Antibody Fv variants against a DUF6922 domain-containing protein

A binder to this site had to cover hydrophobic side chains while accommodating the charged ones beside them. The target, a DUF6922 domain-containing protein from the Patescibacteria group, presented a largely helical surface where leucine, isoleucine and phenylalanine lay among lysines and glutamates. All structures and effects on binding described here came from computation, and none from experiment.

Target sequence: MQQKKIPQKLQSVLWSSGVRKLNSERDKNYIIHQILSYGGLDEILWLFEKYGASQIIKTFTTTAFKDYRKARFYFVKNILLNLEDRDMSELLYVKNIPRDIRP

Starting Fv: VH: EVQLVQSGAEVKKPGASVKVSCKASGYTFTDSFMHWVRQAPGQGLEWIGYIDPKDGFTTYARKFQGRVTMTADTSTSTVYMELSSLRSEDTAVYYCARARLSIPDILDYWGQGTLVTVSS VL: DVQVTQSPSSLSASVGDRVTITCRSSQSVYKIYNYKFLSWYLHKPGKAPQLLIYKASTRASGVPDRFSGSGSGTDFTLTISSLQPEDFATYYCQQQRDGRITFGQGTKVEIK

Computed backbone of the complex, before any changes:
């Protein structure tokens, strides 16, 4: 089959673009990170069936995406993907770093 | 039909290197990761690592880190596995195997195997 | 690292026998919901390994109904309900963790 369609039910997690406009190969880094950062169990299961563990780990480790809450980043890294031994900078992934008063 | 055809048997001395090739056909070469697995005589299957042919990204088993290098040539749809500093315990049949990206880490098609013999 | 041990290492059986092979992992096999990262392969001398079971219990395409997989946690089982002449082979379980694959040492099923 030439076309890879994204289920419409994923629109609630994939909010940066309409699901009908997404392509599973072209947009895979966005789709993977968005679901890893915000998806529930059903969305994560779809992600693994769609892309496979090796692709998900590759995207997560080689294409940093600064959109994770801290607790979620460590859940994905250490619990979901079992990458606790991997040296990864949370500064490249975790958003919402507090802004203090500047001089 | 998906086919993975490997290079022929090799005989090497300890300390040398070997480079085994795996030519893929019957699918879009850059859509799937390629794994390497070996089997020493009287032993079971041992995973070596994988490569993404699209951009050359690799992951190696910890045992082989530093001695193995995998590369891909998209113009010939061929993956290579090079193992250096060979020892007698590296004598084995080496297989390439295609991973199905839409089903995580399933090795669904395998090459015919390449016997590498390391002897004095 | 994760250790994967199969039992028995070898067995002898006759055509028509029920055969059971056990796979034990030193850590709980990785899973997401019902998706368990454990597979079974068949390997005959002079041939490439062949996928039989993935996700612990899902038969690969073209695999006969006599092959079934089950288990959870650390303990998994491959069952051949009625052994056929083509089933004499070595069987491997395989798990994946941290993107890395580990095979069991294999179980050789021989004709009695």
């Amino acid at each position: 089959m030439q076309q890879k369609k994204i289920p419409q039910k994923l629109q609630s997690v994939l909010w940066s673009s309409g699901v009908r406009k997404l392509n599973s190969e072209r947009d895979k880094n966005y789709i993977i990170h968005q679901i890893l950062s915000y998806g529930g169990l059903d969305e994560i299961l779809w992600l693994f069936e769609k892309y496979g563990a090796s692709q998900i780990i590759k995207t997560f480790t080689t294409t940093a995406f600064k959109d994770y809450r801290k607790a979620r980043f460590y859940f994905v890294k250490n619990i979901l993907l079992n990458l606790e031994d991997r040296d990864m900078s949370e500064l490249l992934y975790v958003k919402n770093i507090p802004r203090d008063i500047r001089p | 039909e998906v086919q993975l055809v490997q290079s022929g048997a090799e005989v090497k001395k300890p300390g040398a290197s070997v480079k085994v090739s795996c030519k893929a056909s019957g699918y879009t070469f850059t859509d799937s990761f390629m794994h390497w697995v070996r089997q020493a005589p009287g032993q079971g299957l041992e995973w070596i690592g994988y490569i993404d042919p699209k951009d050359g990204f690799t992951t190696y088993a910890r045992k082989f880190q530093g001695r193995v290098t995998m590369t891909a040539d998209t113009s010939t749809s061929t993956v290579y596995m090079e193992l250096s500093s060979l020892r007698s315990e590296d004598t084995a049949v080496y297989y390439c195997a295609r991973a199905r990206l839409s089903i995580p880490d399933i090795l669904d098609y395998w090459g015919q195997g390449t016997l590498v013999t390391v002897s004095s | 690292d994760v250790q994967v041990t199969q039992s028995p290492s070898s067995l002898s059986a006759s055509v028509g026998d029920r055969v059971t092979i056990t796979c034990r992992s030193s850590q709980s096999v990785y899973k997401i919901y019902n998706y368990k990262f454990l597979s079974w392969y068949l390997h005959k001398p002079g041939k490439a390994p062949q996928l039989l079971i993935y996700k612990a219990s899902t038969r690969a395409s073209g695999v006969p109904d006599r092959f079934s997989g089950s288990g959870s946690g650390t303990d998994f089982t491959l069952t051949i309900s009625s052994l056929q002449p083509e089933d004499f082979a070595t069987y491997y379980c395989q798990q994946q963790r941290d993107g890395r694959i580990t095979f069991g040492q294999g179980t050789k099923v021989e004709i009695k």

Numbering is sequential along each chain. Binder residues are marked VH or VL, and residues without a chain label belong to the target.

In the starting model, VH Asp52 and VH Asp55 formed salt bridges with target Lys58, while the first VL loop covered Leu41, Leu45, Phe48 and Leu80. Each variant was built on and compared with the reference, meaning the best design so far, initially this Fv.

The first variant combined VH F57V + VL Q96Y + VL G99S. VH Phe57, in CDR-H2, had rested against Lys58 and Thr62. In CDR-L3, VL Gln96 had grazed Ser54, and VL Gly99 both Ser54 and Ile57. The combination was predicted to be deleterious. It gave no reliable binding pose, so lost aromatic packing could not be distinguished from crowding near Ser54.

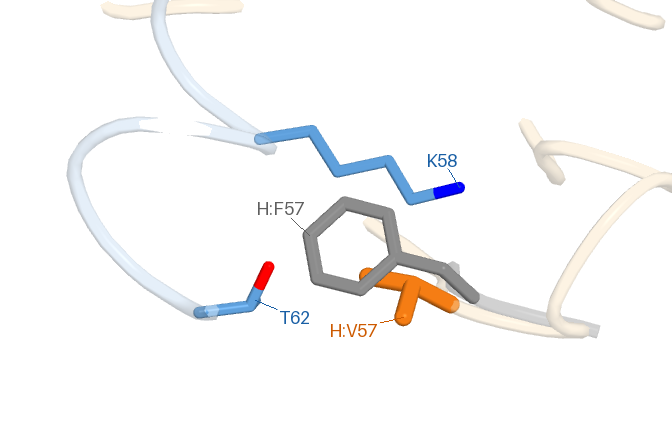
VH F57V overlaid on the reference pose near Lys58 and Thr62, with the old side chain gray, the new one orange and target residues blue. In every panel, a dashed line is a polar contact in that particular model; the text goes by what most predictions agree on, which may be fewer bonds.

Next came VH F33Y + VH S102L + VH D105E. VH Phe33 of CDR-H1 had lain against Ser54 and Gln55, while in CDR-H3, VH Ser102 had brushed Phe48 and Glu49, and VH Asp105 had hydrogen-bonded to Ser54. Predicted binding was reduced. The complex could not be modelled with confidence, and none of these enlargements could be blamed individually.

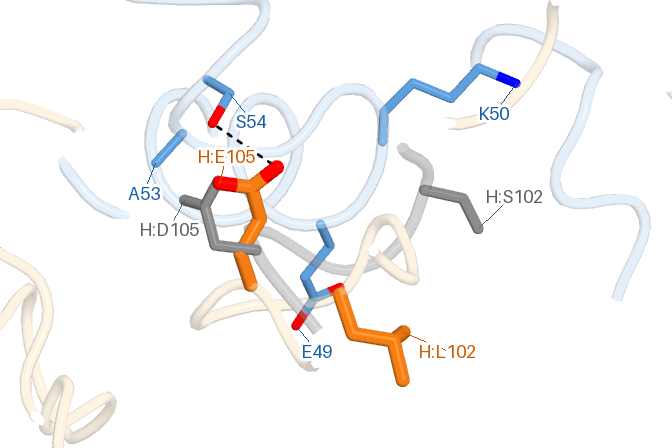
VH D105E and VH S102L with target Glu49, Lys50, Ala53 and Ser54.

VH D105S alone replaced the carboxylate that bonded to Ser54 with a hydroxyl. This edit was expected to hurt. No dependable pose emerged, but the reach or charge of aspartate may have mattered here.

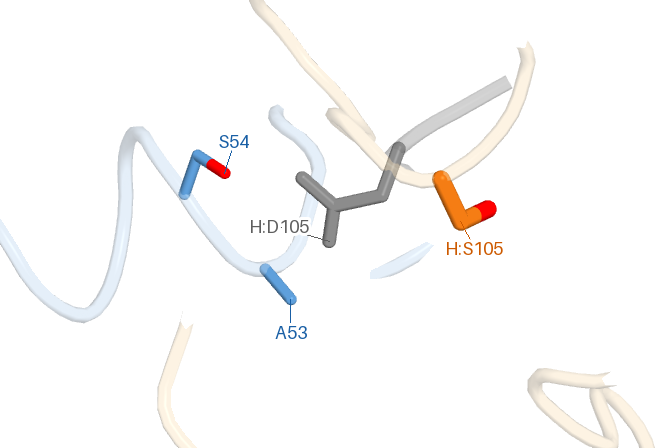
VH D105S overlaid on the reference pose, with target Ala53 and Ser54.

VH F33W enlarged the ring that lay against Ser54 and Gln55. It was expected to enhance affinity, and the variant became the reference. Tryptophan kept those contacts and also reached Lys58, probably because the broader indole covered more of the helix. Elsewhere, VL Tyr35 gained packing and a hydrogen bond with Glu49, while VH Tyr50 eased away from Ser54.

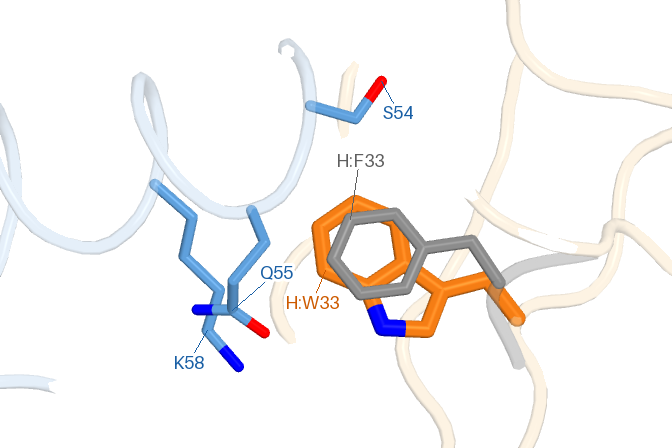
VH F33W with target Ser54, Gln55 and Lys58.

VH Y50Q changed that CDR-H2 tyrosine, now only skimming Ser54. Predicted binding was essentially unchanged, and the edit was not kept. Glutamine hydrogen-bonded to Ser54, and VH Asp105 to the Ala53 backbone. However, VL Tyr33 lost its packing against Leu45 and VL Tyr35 its bond to Glu49, so gains and losses may have cancelled.

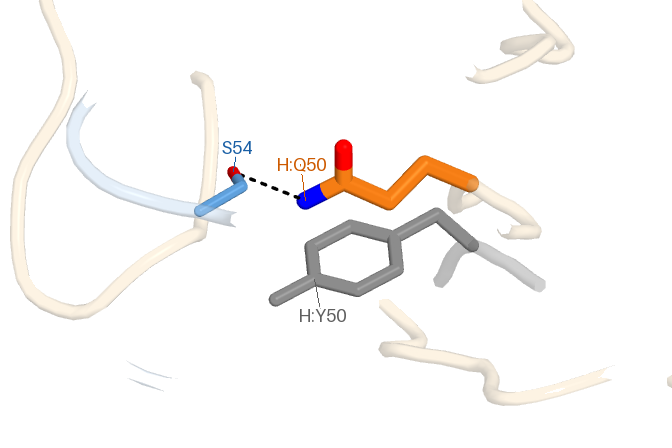
VH Y50Q with target Ser54.

VL Y35F removed the hydroxyl from a CDR-L1 tyrosine that contacted Leu45 and Glu49 and hydrogen-bonded to the latter. The edit was predicted to be deleterious. The phenylalanine made no lasting contact, and the pose shifted. Despite new contacts elsewhere, VH Lys54 lost its salt bridge with Glu25, and VH Ile103 left Phe48 and Glu49. The hydroxyl probably helped hold this particular pose.

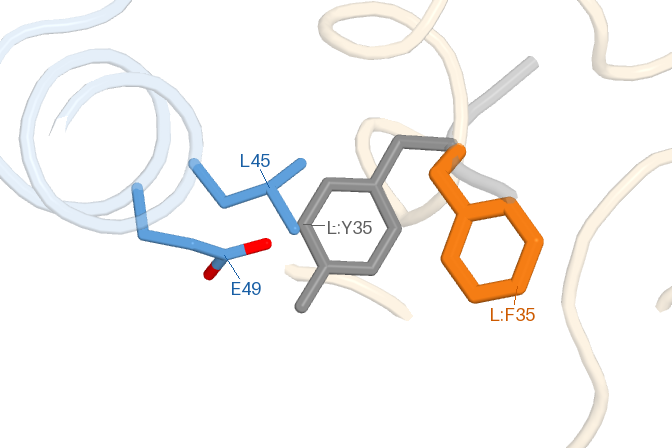
VL Y35F with target Leu45 and Glu49.

VH K54Q + VH D105G + VL I32L spanned both chains. VH Lys54 of CDR-H2 had paired with Glu25 while lying near the like-charged Lys28, VH Asp105 had bonded to Ser54, and VL Ile32 of CDR-L1 had nestled against Phe48 and Leu80. Predicted binding was greatly reduced. With no trustworthy pose, the combined loss of polar contacts was a plausible but unconfirmed cause.

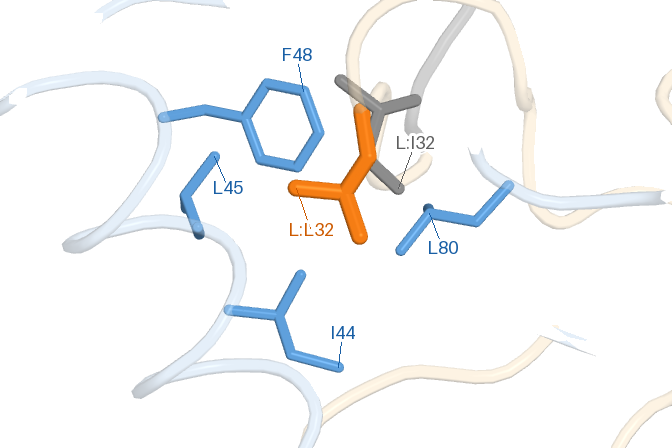
VL I32L with target Ile44, Leu45, Phe48 and Leu80.

VH F57A trimmed the side chain covering Lys58 and Thr62 to a methyl group. This was expected to reduce affinity sharply. The Fv could not be placed confidently, which suggested that the ring was an important support. An aromatic face can shelter the hydrocarbon stem of a lysine while leaving its charged tip free for salt bridges.

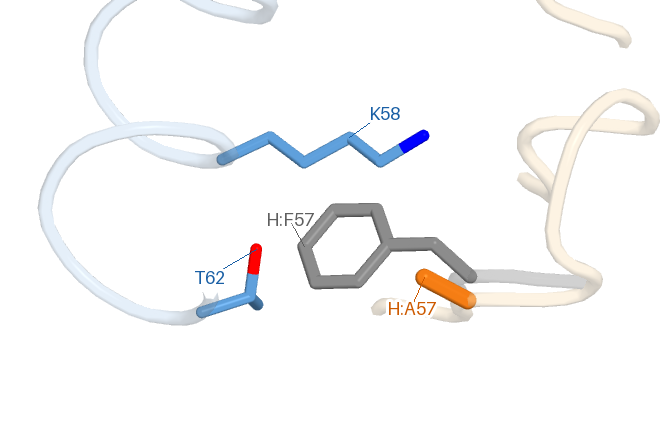
VH F57A overlaid on the reference pose, with target Lys58 and Thr62.

In VH W33Y + VH I103M, the outgoing tryptophan had covered Ser54, Gln55 and Lys58, and the CDR-H3 isoleucine had contacted Phe48 and Glu49. The pair was predicted to be strongly deleterious, and its pose was uncertain. A preference for the larger ring would fit, although the more flexible methionine could also have contributed.

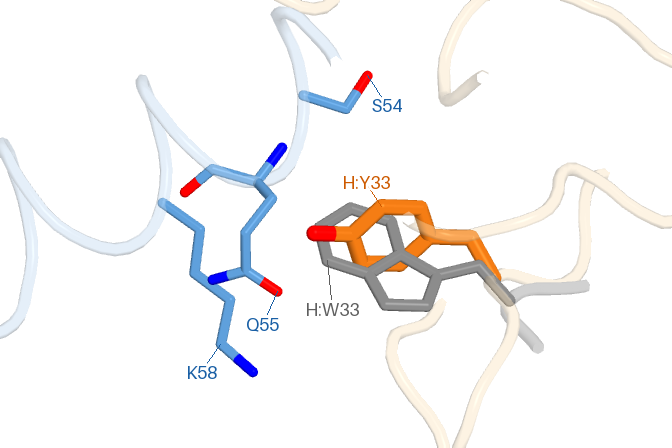
VH W33Y overlaid on the reference pose, with target Ser54, Gln55 and Lys58.

VH F57K put a positive charge in place of the ring on Lys58 and Thr62. It was expected to hurt binding. The Fv adopted a different pose, in which the new lysine had no stable partner. Lost packing, perhaps with repulsion from Lys58, was the likely reason.

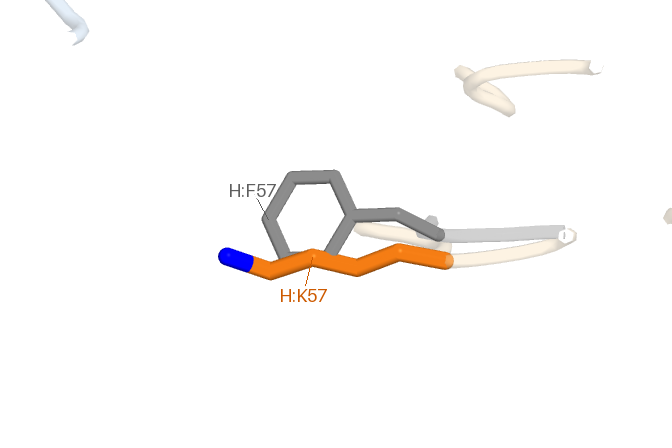
VH F57K with the reference binder overlaid on the variant's pose and no target residue near enough to draw.

VL Y30M + VL Q96R replaced a CDR-L1 tyrosine that lay against Leu80 and bonded to its backbone, and a glutamine that in this reference bonded to Ser54. The pair was predicted to be roughly neutral and was not carried forward. In a different pose, methionine met Leu41 and Leu45, and arginine met Leu41. This rearrangement may have compensated for the old contacts, so it did not show that they were dispensable.

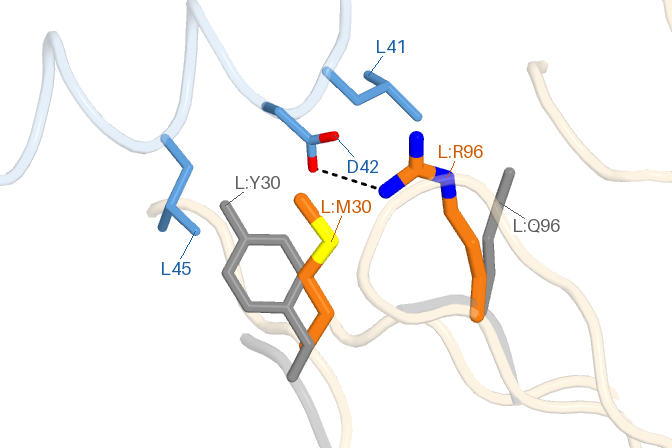
VL Y30M + VL Q96R with target Leu41, Asp42 and Leu45, the reference binder overlaid on the variant's pose.

VH D52Y + VL Y33M changed a CDR-H2 aspartate salt-bridged to Lys58 and a CDR-L1 tyrosine lying on Leu41 and Leu45. The pair was expected to reduce affinity greatly. No reliable pose remained. Swapping a charge partner of Lys58 for a bulky ring was a plausible cause, but neither edit was tested alone.

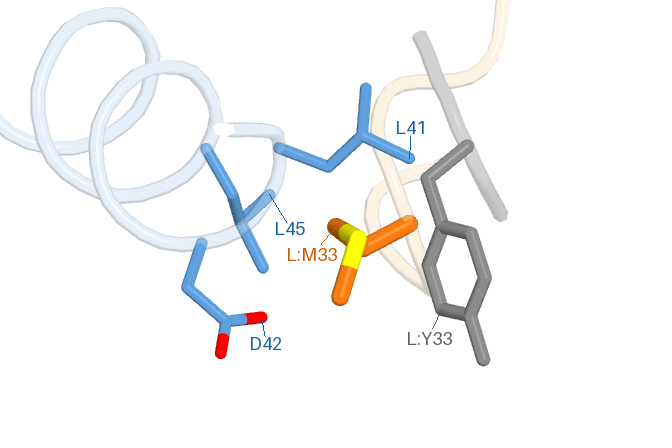
VL Y33M with target Leu41, Asp42 and Leu45.

VH Y50N + VL Y35F replaced the tyrosine that skimmed Ser54 and the one that engaged Leu45 and Glu49. Predicted binding was improved, and both edits entered the reference. Asparagine hydrogen-bonded to Ser54, and phenylalanine stayed against Leu45. As the pose shifted, VH Ile103 traded its packing for a backbone-to-backbone hydrogen bond with Glu49, VH Pro104 met Tyr51, and VH Asp105 left Ser54 for Gly52.

Since VL Y35F alone had been expected to hurt, the benefit probably came from the asparagine or from the pairing. Glutamine had also bonded to Ser54 without a predicted gain, so the shorter amide may have mattered by letting CDR-H3 settle differently.

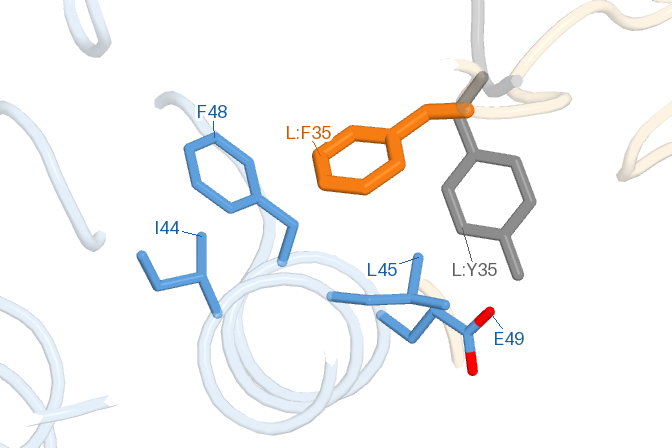
VL Y35F with target Ile44, Leu45, Phe48 and Glu49.

VH D31M + VL Y33G + VL F35Y followed. VH Asp31, in CDR-H1, had made no persistent contact, VL Tyr33 now only brushed Leu41 and Phe48, and VL Phe35 lay against Leu45. The set was predicted to be beneficial and became the reference. Methionine reached Glu25, glycine only grazed Leu41, and the restored tyrosine covered Leu45 and Glu49. VL Tyr30 regained its packing and hydrogen bond with Leu80, and VH Ile103 its packing against Glu49, which VL Phe37 left. The added contacts may explain the gain, but no single edit could be credited.

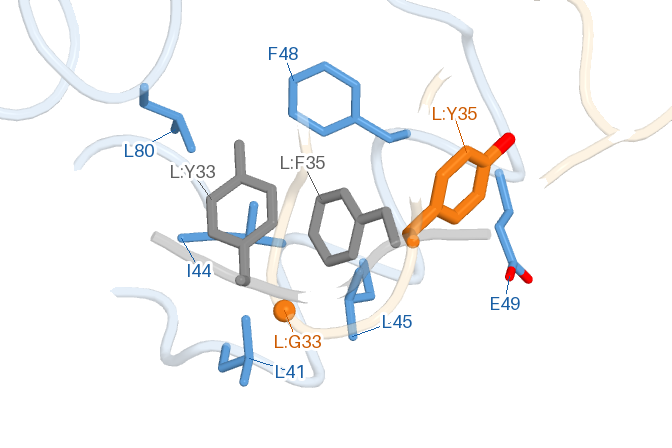
VL F35Y and VL Y33G with target Leu41, Ile44, Leu45, Phe48, Glu49 and Leu80.

In VL I32F + VL Y35F + VL G99K, the isoleucine had sat among Ile44, Leu45, Phe48 and Leu80, the tyrosine had covered Leu45 and Glu49, and the glycine had grazed Ser54 and Ile57. Predicted binding was greatly reduced. VL Phe32 met Leu41 and Phe75 instead, VL Phe35 lost steady contact, and VL Lys99 lay against Ile57. VH Ile103 also left Glu49. The ring may have fitted poorly where isoleucine had sat, though that edit was not isolated.

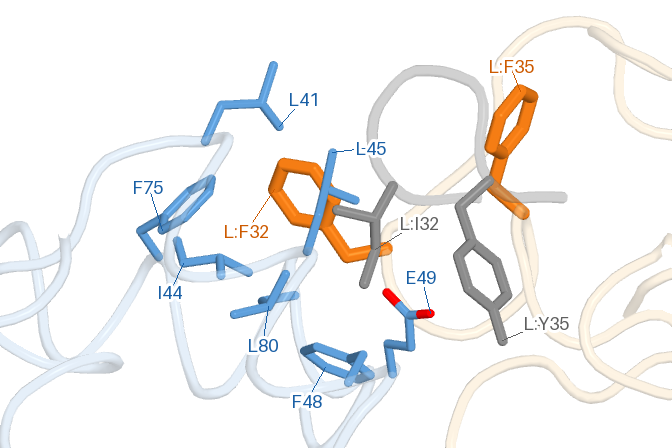
VL I32F and VL Y35F with target Leu41, Ile44, Leu45, Phe48, Glu49, Phe75 and Leu80.

VH F57E + VL R97Y + VL D98S changed the ring on Lys58 and Thr62 and two CDR-L3 residues, an arginine bonded to Asn82 and an aspartate brushing Ile57, Leu81, Asn82 and Leu83. The variant was expected to hurt. Glutamate and tyrosine kept their predecessors' partners, and serine bonded to the Asn82 backbone. However, VH Asn50 and VH Ile103 lost their hydrogen bonds, which together with the missing ring may have outweighed the gains.

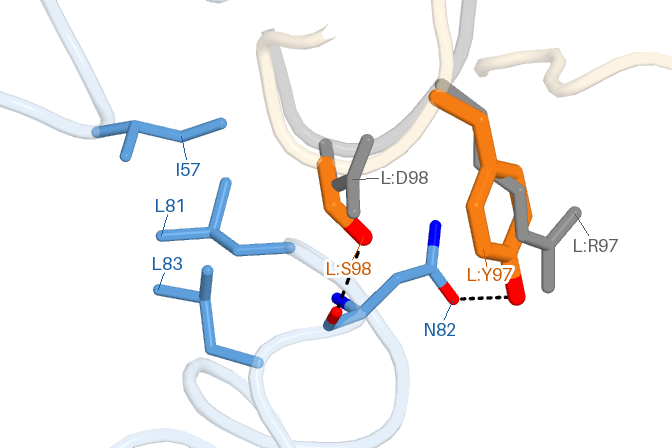
VL D98S and VL R97Y with target Ile57, Leu81, Asn82 and Leu83.

The best design carried VH D31M + VH F33W + VH Y50N + VL Y33G. Its interface was modelled confidently, and predicted binding was greatly improved over the start.

Final Fv: VH: EVQLVQSGAEVKKPGASVKVSCKASGYTFTMSWMHWVRQAPGQGLEWIGNIDPKDGFTTYARKFQGRVTMTADTSTSTVYMELSSLRSEDTAVYYCARARLSIPDILDYWGQGTLVTVSS VL: DVQVTQSPSSLSASVGDRVTITCRSSQSVYKIGNYKFLSWYLHKPGKAPQLLIYKASTRASGVPDRFSGSGSGTDFTLTISSLQPEDFATYYCQQQRDGRITFGQGTKVEIK

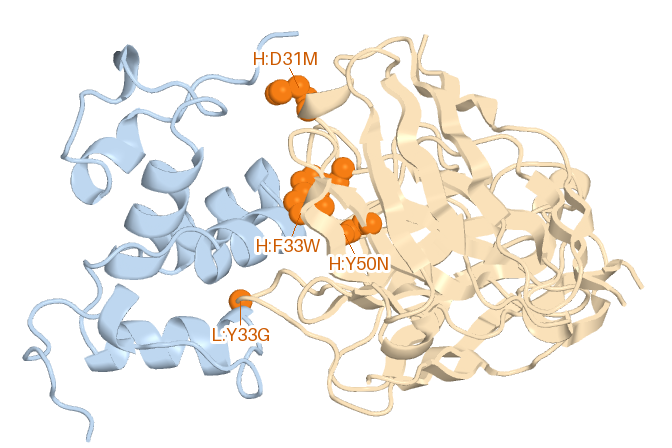
The final complex, with the target pale blue, the binder pale orange and side chains that differ from the start as orange spheres.

The predictions favored aromatic and acidic side chains around target Lys58: VH Trp33 and VH Phe57 for packing, and VH Asp52 and VH Asp55 for salt bridges. They also favored a short amide at VH 50 facing Ser54, aspartate at VH 105, isoleucine at VL 32 in the hydrophobic patch and, in most settings, tyrosine at VL 35 beside Glu49. Single edits supported the choices at VH 33, VH 57, VH 105 and VL 35, while the rest relied on combinations or modelled contacts. Small or charged residues at VH 57 were disfavored, as were, less certainly, aromatic rings at VH 52 and VL 32.